A leucine on the face of a helix marks this site on the bacterial UPF0145 protein jk0060. Around it lie the target's N-terminal methionine, the helix's other hydrophobic and acidic side chains, and a short loop leading to a histidine.

Target sequence: MIVTTTNNVEGHTIGQYLRIVSGETVAGINMFKDIGAGFRNITGGRSSAYEGEILQARETALKEMVDRALEMGAHGIVGVDVDYESLGQGGMVMVSATGTAVTFQ

Starting nanobody (VHH) sequence: EVKLVESGGGLVQPGGSLRLSCAASGSISDYKIIGWYRQTPGKQRDLVADINIYGIINYGDSVKGRFTISRDNTKNTVYLQMNSLKPEDTAVYYCYGWLGLYDDYWGQGTQVTVSS

The two are predicted to dock like this:
């Protein structure tokens, strides 16, 4: 299956626009998980634990979107967009993936 | 290591039939999409047929009604039954497997030639 941020795929003609598909994941971000270095990374560096949780959440959201497209027989998902939104005061992030499921001729 | 091996290609007369086989390594039930593409020289690979993990089958417009895809999970094999073959069906036929994002595999290809 082709999953792309572009509205078209070179070399493929879109046959049908099926529907919007999405996947959502909420990840808990605990800045103290990064041993001793977590607060230093906030002040000027990167936290490897934080980045790992965000990347895993994005992968999960994308997989959910793909699974929904597979259920309807899509060949691809075009116009994919991934959004990040902070939730609450507890350091949670929602990752949302959206796109349009299509078939190719 | 994922490996896809095509067989059953050859020379056939117009109106004839041919059956392609693709042997998949591992469990074929792990493939979210498995199927067939074809390529003629100087052109991009075109979808011939595929089947997804939910059993939904798609055919390319030029082969609908003439070709049938099927799978045998006990043999880890996908088949393409090609009927009413035409000269424009002449191509290299590739087995294609998709296990997820950034996880797609191609076979080496088998030549099908439709000629008098």
């Amino acid at each position: 299956m082709i999953v792309t941020t572009t509205n078209n795929v070179e070399g493929h003609t879109i046959g049908q626009y099926l529907r919007i598909v999405s996947g959502e994941t909420v990840a808990g971000i605990n800045m103290f998980k990064d041993i001793g270095a977590g607060f230093r990374n906030i002040t000027g560096g990167r936290s490897s634990a934080y980045e790992g949780e965000i990347l895993q959440a994005r992968e999960t959201a994308l997989k959910e979107m793909v699974d929904r497209a597979l259920e309807m027989g899509a060949h691809g998902i075009v116009g994919v967009d991934v959004d990040y939104e902070s939730l609450g005061q507890g350091g949670m992030v929602m990752v949302s993936a959206t796109g349009t499921a299509v078939t190719f001729q | 290591e994922v490996k896809l091996v095509e067989s059953g290609g050859g020379l056939v007369q117009p109106g004839g039939s041919l059956r392609l086989s693709c042997a998949a390594s591992g469990s074929i039930s792990d493939y979210k999409i498995i199927g067939w593409y074809r390529q003629t020289p100087g052109k991009q690979r075109d979808l011939v047929a595929d089947i997804n993990i939910y059993g939904i089958i798609n055919y390319g417009d030029s082969v609908k009604g003439r070709f049938t895809i099927s799978r045998d999970n006990t043999k880890n094999t996908v088949y393409l039954q090609m009927n009413s073959l035409k000269p424009e069906d002449t191509a290299v036929y590739y087995c294609y497997g998709w296990l997820g994002l950034y996880d797609d595999y191609w076979g080496q290809g088998t030549q099908v030639t439709v000629s008098s």

All structures and binding outcomes here are computed, not measured. Numbering runs sequentially along each chain and follows no antibody scheme.

At the start, the binder's Lys32, Ile33, Tyr54 and Trp98 surround that leucine, target Leu70, and binder Asn52 hydrogen-bonds to its backbone. Each step edits the parent, meaning the best binder so far.

Step 1 pairs W98F with L101I in CDR3, and binding is likely to be better. Trp98 hydrogen-bonds to the target's Met1 backbone and rests against Met1, Val66 and Leu70, while Phe98 keeps only the packing on Met1 and Val66. Ile101 retains the leucine's contacts with target Val3, Leu62 and Val66 and adds Lys63. The pair may fit this largely hydrophobic patch more snugly, though neither edit can be credited alone. Both carry forward.

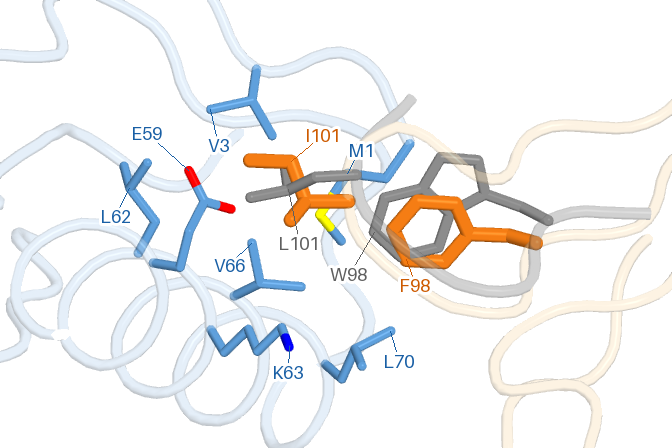
W98F and L101I near target Met1, Val3, Leu62, Lys63, Val66 and Leu70, with old side chains gray, new ones orange and target residues blue. Only one of the repeated predictions is pictured each time, with dashes for its possible hydrogen bonds; only those that persist from model to model count as bonds in the text.

In step 2, Y54M with Y96R is predicted to make a far poorer binder than the parent. Tyr54 in CDR2 lies against target Leu70 and Glu71, and Tyr96 in CDR3 hydrogen-bonds to the target's Met1 backbone. With both rings replaced by flexible chains, the binder cannot be placed reliably. Either loss could be responsible, and the parent stays.

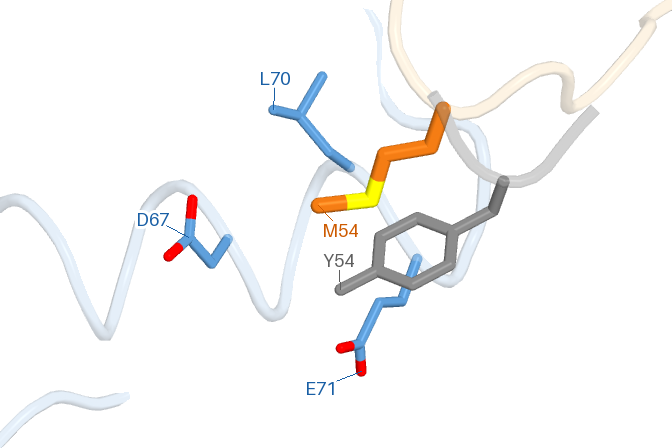
Y54M beside target Asp67, Leu70 and Glu71.

In step 3, D104S appears inconsequential for predicted binding. Asp104 in CDR3 hydrogen-bonds to the backbone of target Met1, which the shorter serine only grazes. This suggests that neither that bond nor the negative charge is essential. The edit is not kept.

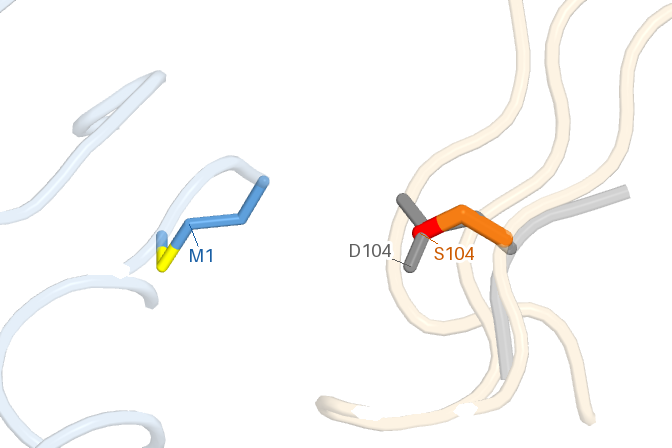
D104S beside target Met1.

The predicted effect of N52Y, step 4, is a large reduction in binding. Asn52 in CDR2 bonds to the backbone of target Leu70, whereas the tyrosine variant has no dependable binding mode. A bulky ring probably cannot reproduce such a close polar contact. The edit is dropped.

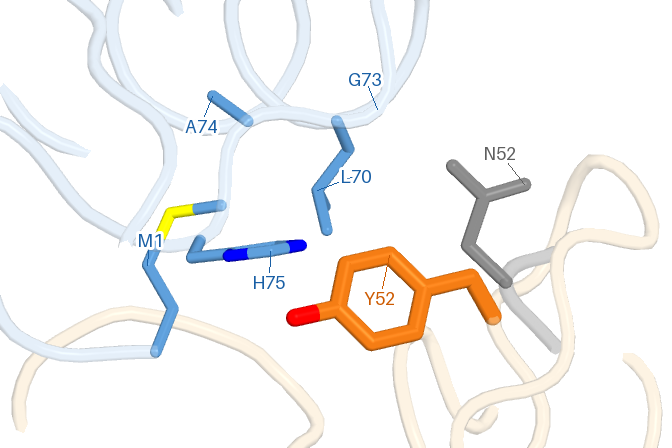
N52Y among target Met1, Leu70, Gly73, Ala74 and His75.

Step 5, the variant with K32T and Y54R, gives a large loss in predicted affinity. Lys32 in CDR1 and Tyr54 both lean on target Leu70, and without them the model finds no convincing complex. Threonine's short reach or the missing ring may leave that leucine uncovered. Neither edit is kept.

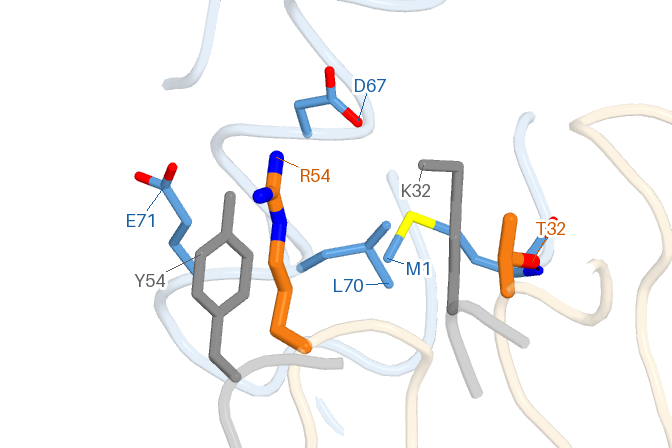
K32T and Y54R near target Met1, Asp67, Leu70 and Glu71.

If D50Y is made, as in step 6, binding is likely to be far poorer. Asp50 in CDR2 only brushes target His75, yet the variant's placement becomes uncertain. So light a contact does not explain the result, and the aspartate stays.

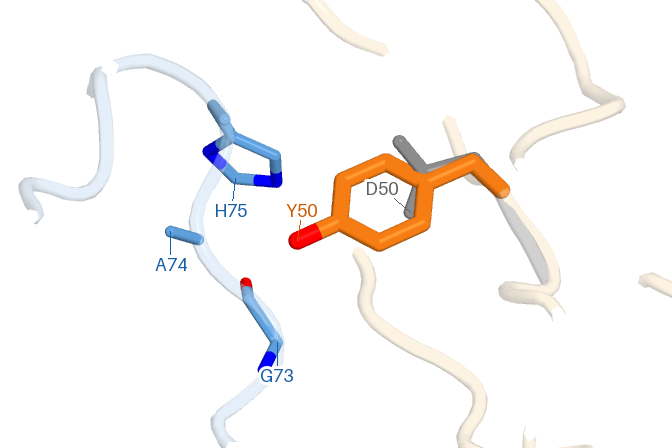
D50Y laid onto the parent's pose, near target Gly73, Ala74 and His75.

In step 7, N52D with D104E is predicted to leave the binder much weaker than the parent. The original residues hydrogen-bond to the target backbone at Leu70 and Met1 respectively, and the variant has no trustworthy pose. Aspartate lacks asparagine's hydrogen-bond donor, a plausible cause, but the longer glutamate may contribute too. Both edits are discarded.

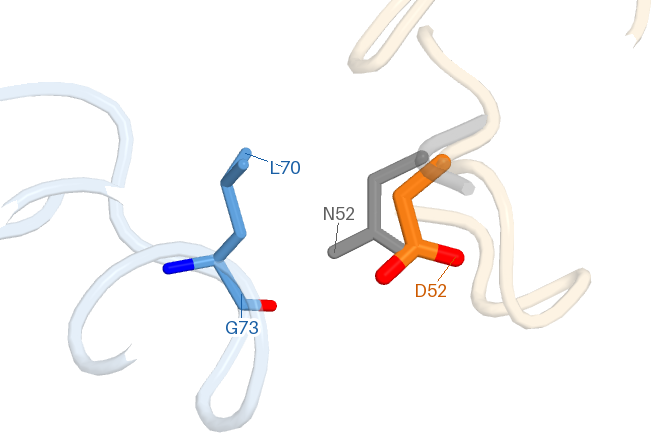
N52D overlaid on the parent's pose, beside target Leu70 and Gly73.

In step 8, I33T with Y54W appears severely detrimental to predicted binding. Ile33 in CDR1 spans target Met1 and Leu70, while Tyr54 covers target Leu70 and Glu71. The variant does not settle into a clear position, perhaps because threonine is too small and polar or the indole too large. The parent stands.

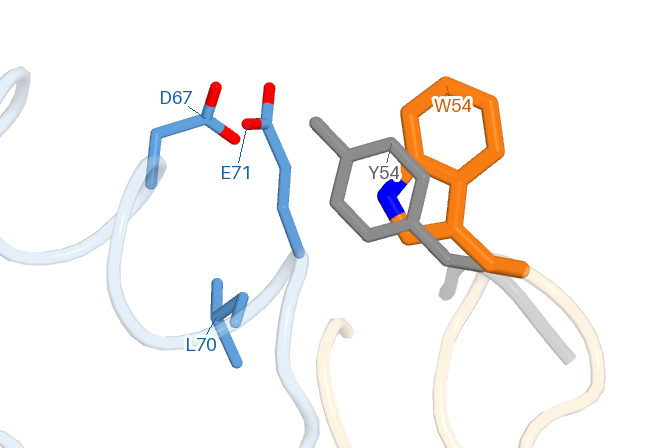
Y54W laid onto the parent's pose, near target Asp67, Leu70 and Glu71.

The computed effect of N52T, step 9, is a steep reduction in binding. No reliable complex emerges once the asparagine that bonds to the target's Leu70 backbone is gone. A small polar side chain fails as tyrosine does, so the amide's particular reach and geometry seem to matter. Asn52 is retained.

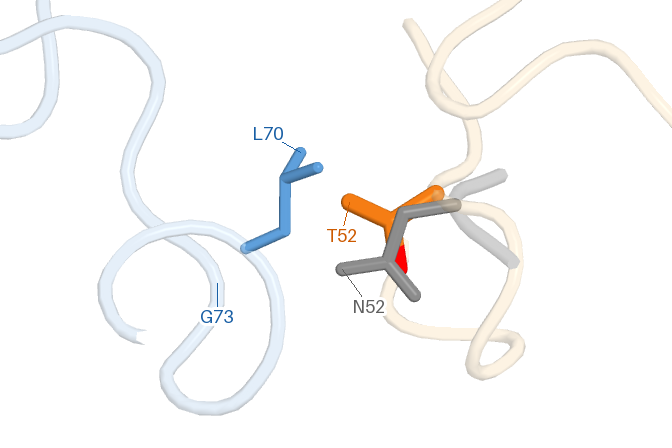
N52T beside target Leu70 and Gly73.

Step 10, the variant Y54F, brings a large loss in predicted affinity. Phenylalanine still offers a ring for target Leu70 and Glu71, yet the model cannot position the binder with confidence. Only the hydroxyl is missing, which points to a polar role for it. The edit is set aside.

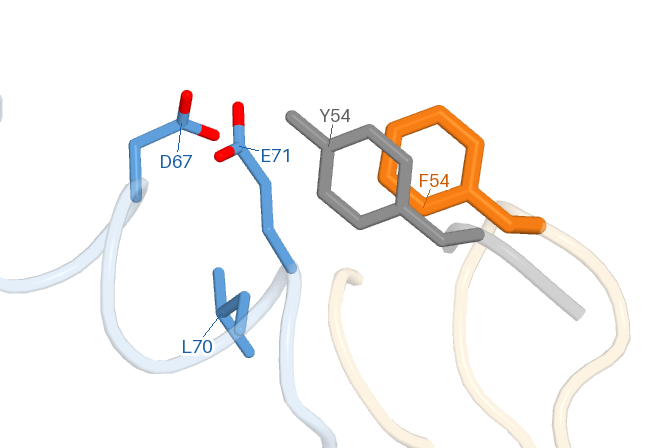
Y54F overlaid on the parent's pose, near target Asp67, Leu70 and Glu71.

If I53S is made, as in step 11's alternative position in CDR2, see below; step 11 itself makes D50N, and binding is likely to be far poorer. Asp50 has just a glancing contact with target His75, but even this similarly sized amide leaves the pose unresolved. Since both neutral replacements fail, the charge may matter, either toward the histidine or within the binder. The parent is unchanged.

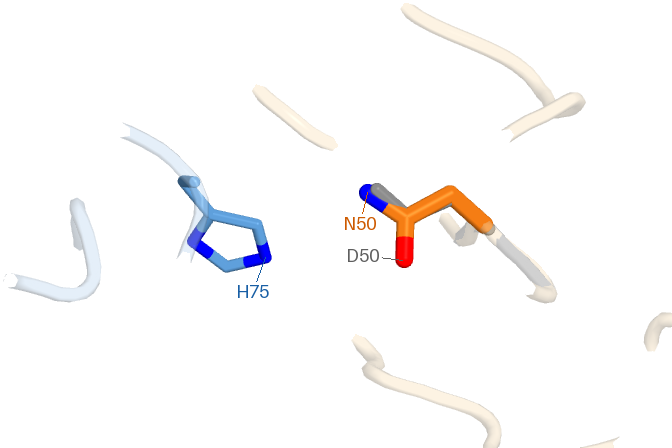
D50N laid onto the parent's pose, beside target His75.

In step 12, I53S is predicted to make a better binder than the parent. Ile53 in CDR2 has no consistent contact with the target, and serine only skims target Leu70. That hardly explains the gain, although a small polar residue might help the loop seat its neighbours, Asn52 and Tyr54. The edit carries forward.

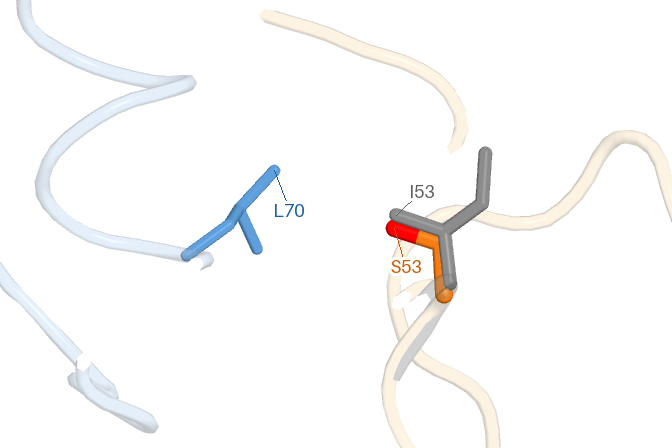
I53S beside target Leu70.

Step 13 applies Y54F to the new parent, where it appears detrimental to predicted binding. Here Tyr54 both packs against target Leu70 and Glu71 and hydrogen-bonds to Glu71. Phe54 preserves the packing and loses the bond, which supports a role for the hydroxyl. The tyrosine stays.

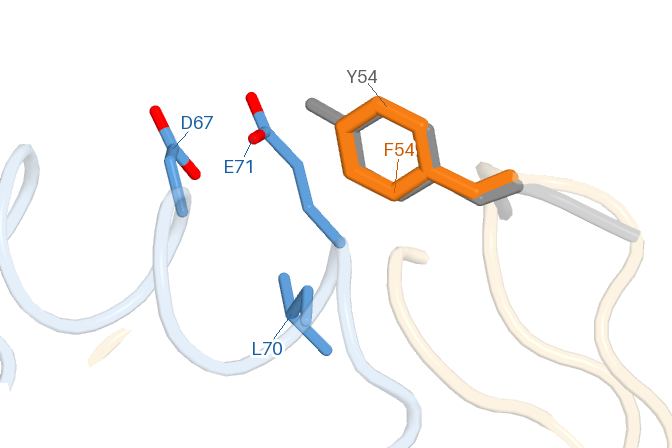
Y54F beside target Asp67, Leu70 and Glu71.

The modelled effect of I33F with Y102I, step 14, is a large reduction in binding. Ile33 sits against target Met1 and Leu70, while Tyr102 in CDR3 lightly meets target Glu59 and Leu62. The variant yields no credible arrangement. Phenylalanine may crowd the centre of the site, but its effect cannot be separated from the loss of the tyrosine. Neither edit is kept.

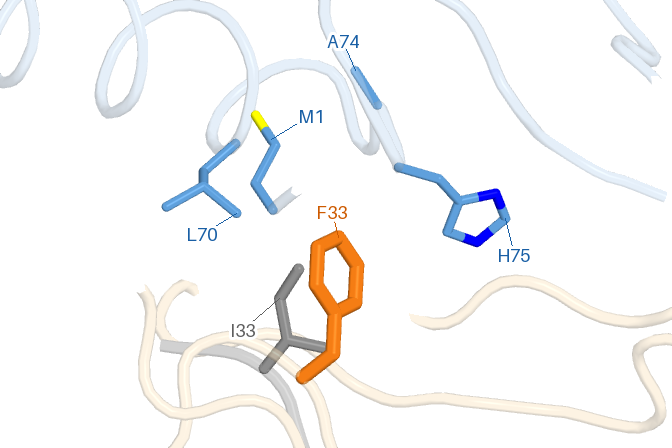
I33F among target Met1, Leu70, Ala74 and His75.

Step 15, the variant D104N, gives a gain in predicted affinity. Asn104 keeps the aspartate's hydrogen bond to the target's Met1 backbone. In the framework, binder Tyr37 gains packing on target Phe104, binder Arg45 forms a backbone-to-backbone bond with target Gly11, and binder Leu47 regains its starting contact with target His75. Serine also removes the charge but gives up the bond, so the benefit may come from being neutral while still reaching the target. The edit carries forward.

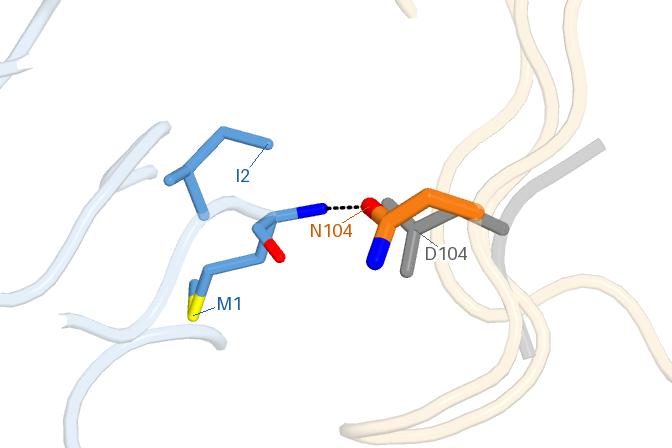
D104N beside target Met1 and Ile2.

If I56L and F98S are made, as in step 16, binding is likely to be far poorer. Ile56 in CDR2 rests on target Gly73, whereas leucine only skims the stretch from Leu70 to Gly73. Ser98 trades the ring's packing on target Met1 and Val66 for a hydrogen bond to the Met1 backbone. Binder Gly100 and Trp106 pick up contacts with target Met1 and His12 respectively, while binder Tyr96 and Gln44 lose theirs. The new contacts probably cannot replace the lost hydrophobic packing, though the edits are not tested separately. Both are dropped.

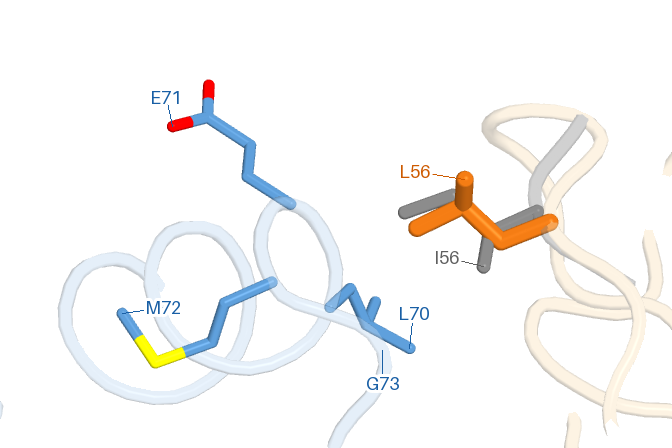
I56L along target Leu70, Glu71, Met72 and Gly73.

The best design carries I53S, W98F, L101I and D104N. It is predicted to bind far better than the start, and its interface is modelled with confidence.

Final sequence: EVKLVESGGGLVQPGGSLRLSCAASGSISDYKIIGWYRQTPGKQRDLVADINSYGIINYGDSVKGRFTISRDNTKNTVYLQMNSLKPEDTAVYYCYGFLGIYDNYWGQGTQVTVSS

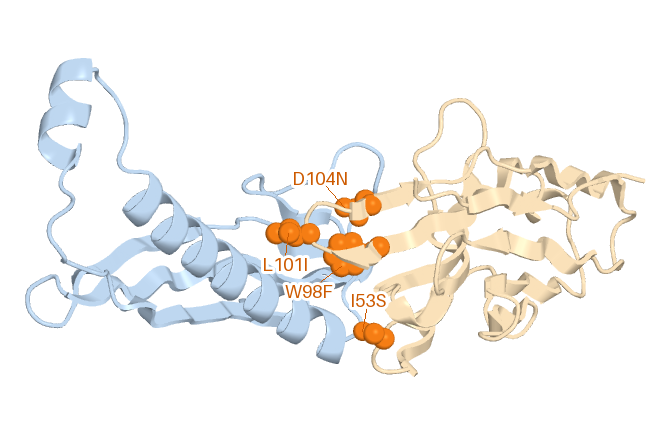
The whole final complex, with the target pale blue, the binder pale orange and the side chains that differ from the start as orange spheres.

The predictions favor a binder that encloses target Leu70 with Lys32, Ile33 and Tyr54 and anchors its backbone with Asn52. Position 54 needs both ring and hydroxyl, the latter apparently for target Glu71. Aspartate suits position 50, which hydrogen-bonds to target His75 in the final model, and a small serine is preferred to isoleucine at 53. Binder Ile56 and Asn58 hold the target's loop at Gly73.

In CDR3, the predictions favor hydrophobic Phe98 and Ile101 over target Met1, Val3, Leu62 and Val66, with binder Tyr96 and a neutral Asn104 bonding to the Met1 backbone. Framework contacts extend the interface to the target's Gly11 to Thr13 loop and its C-terminus. The single edits argue most clearly against replacing binder Asp50, Asn52 or Tyr54, even conservatively. Paired edits suggest, less directly, avoiding a polar or bulky residue at 33 and a small polar one at 98.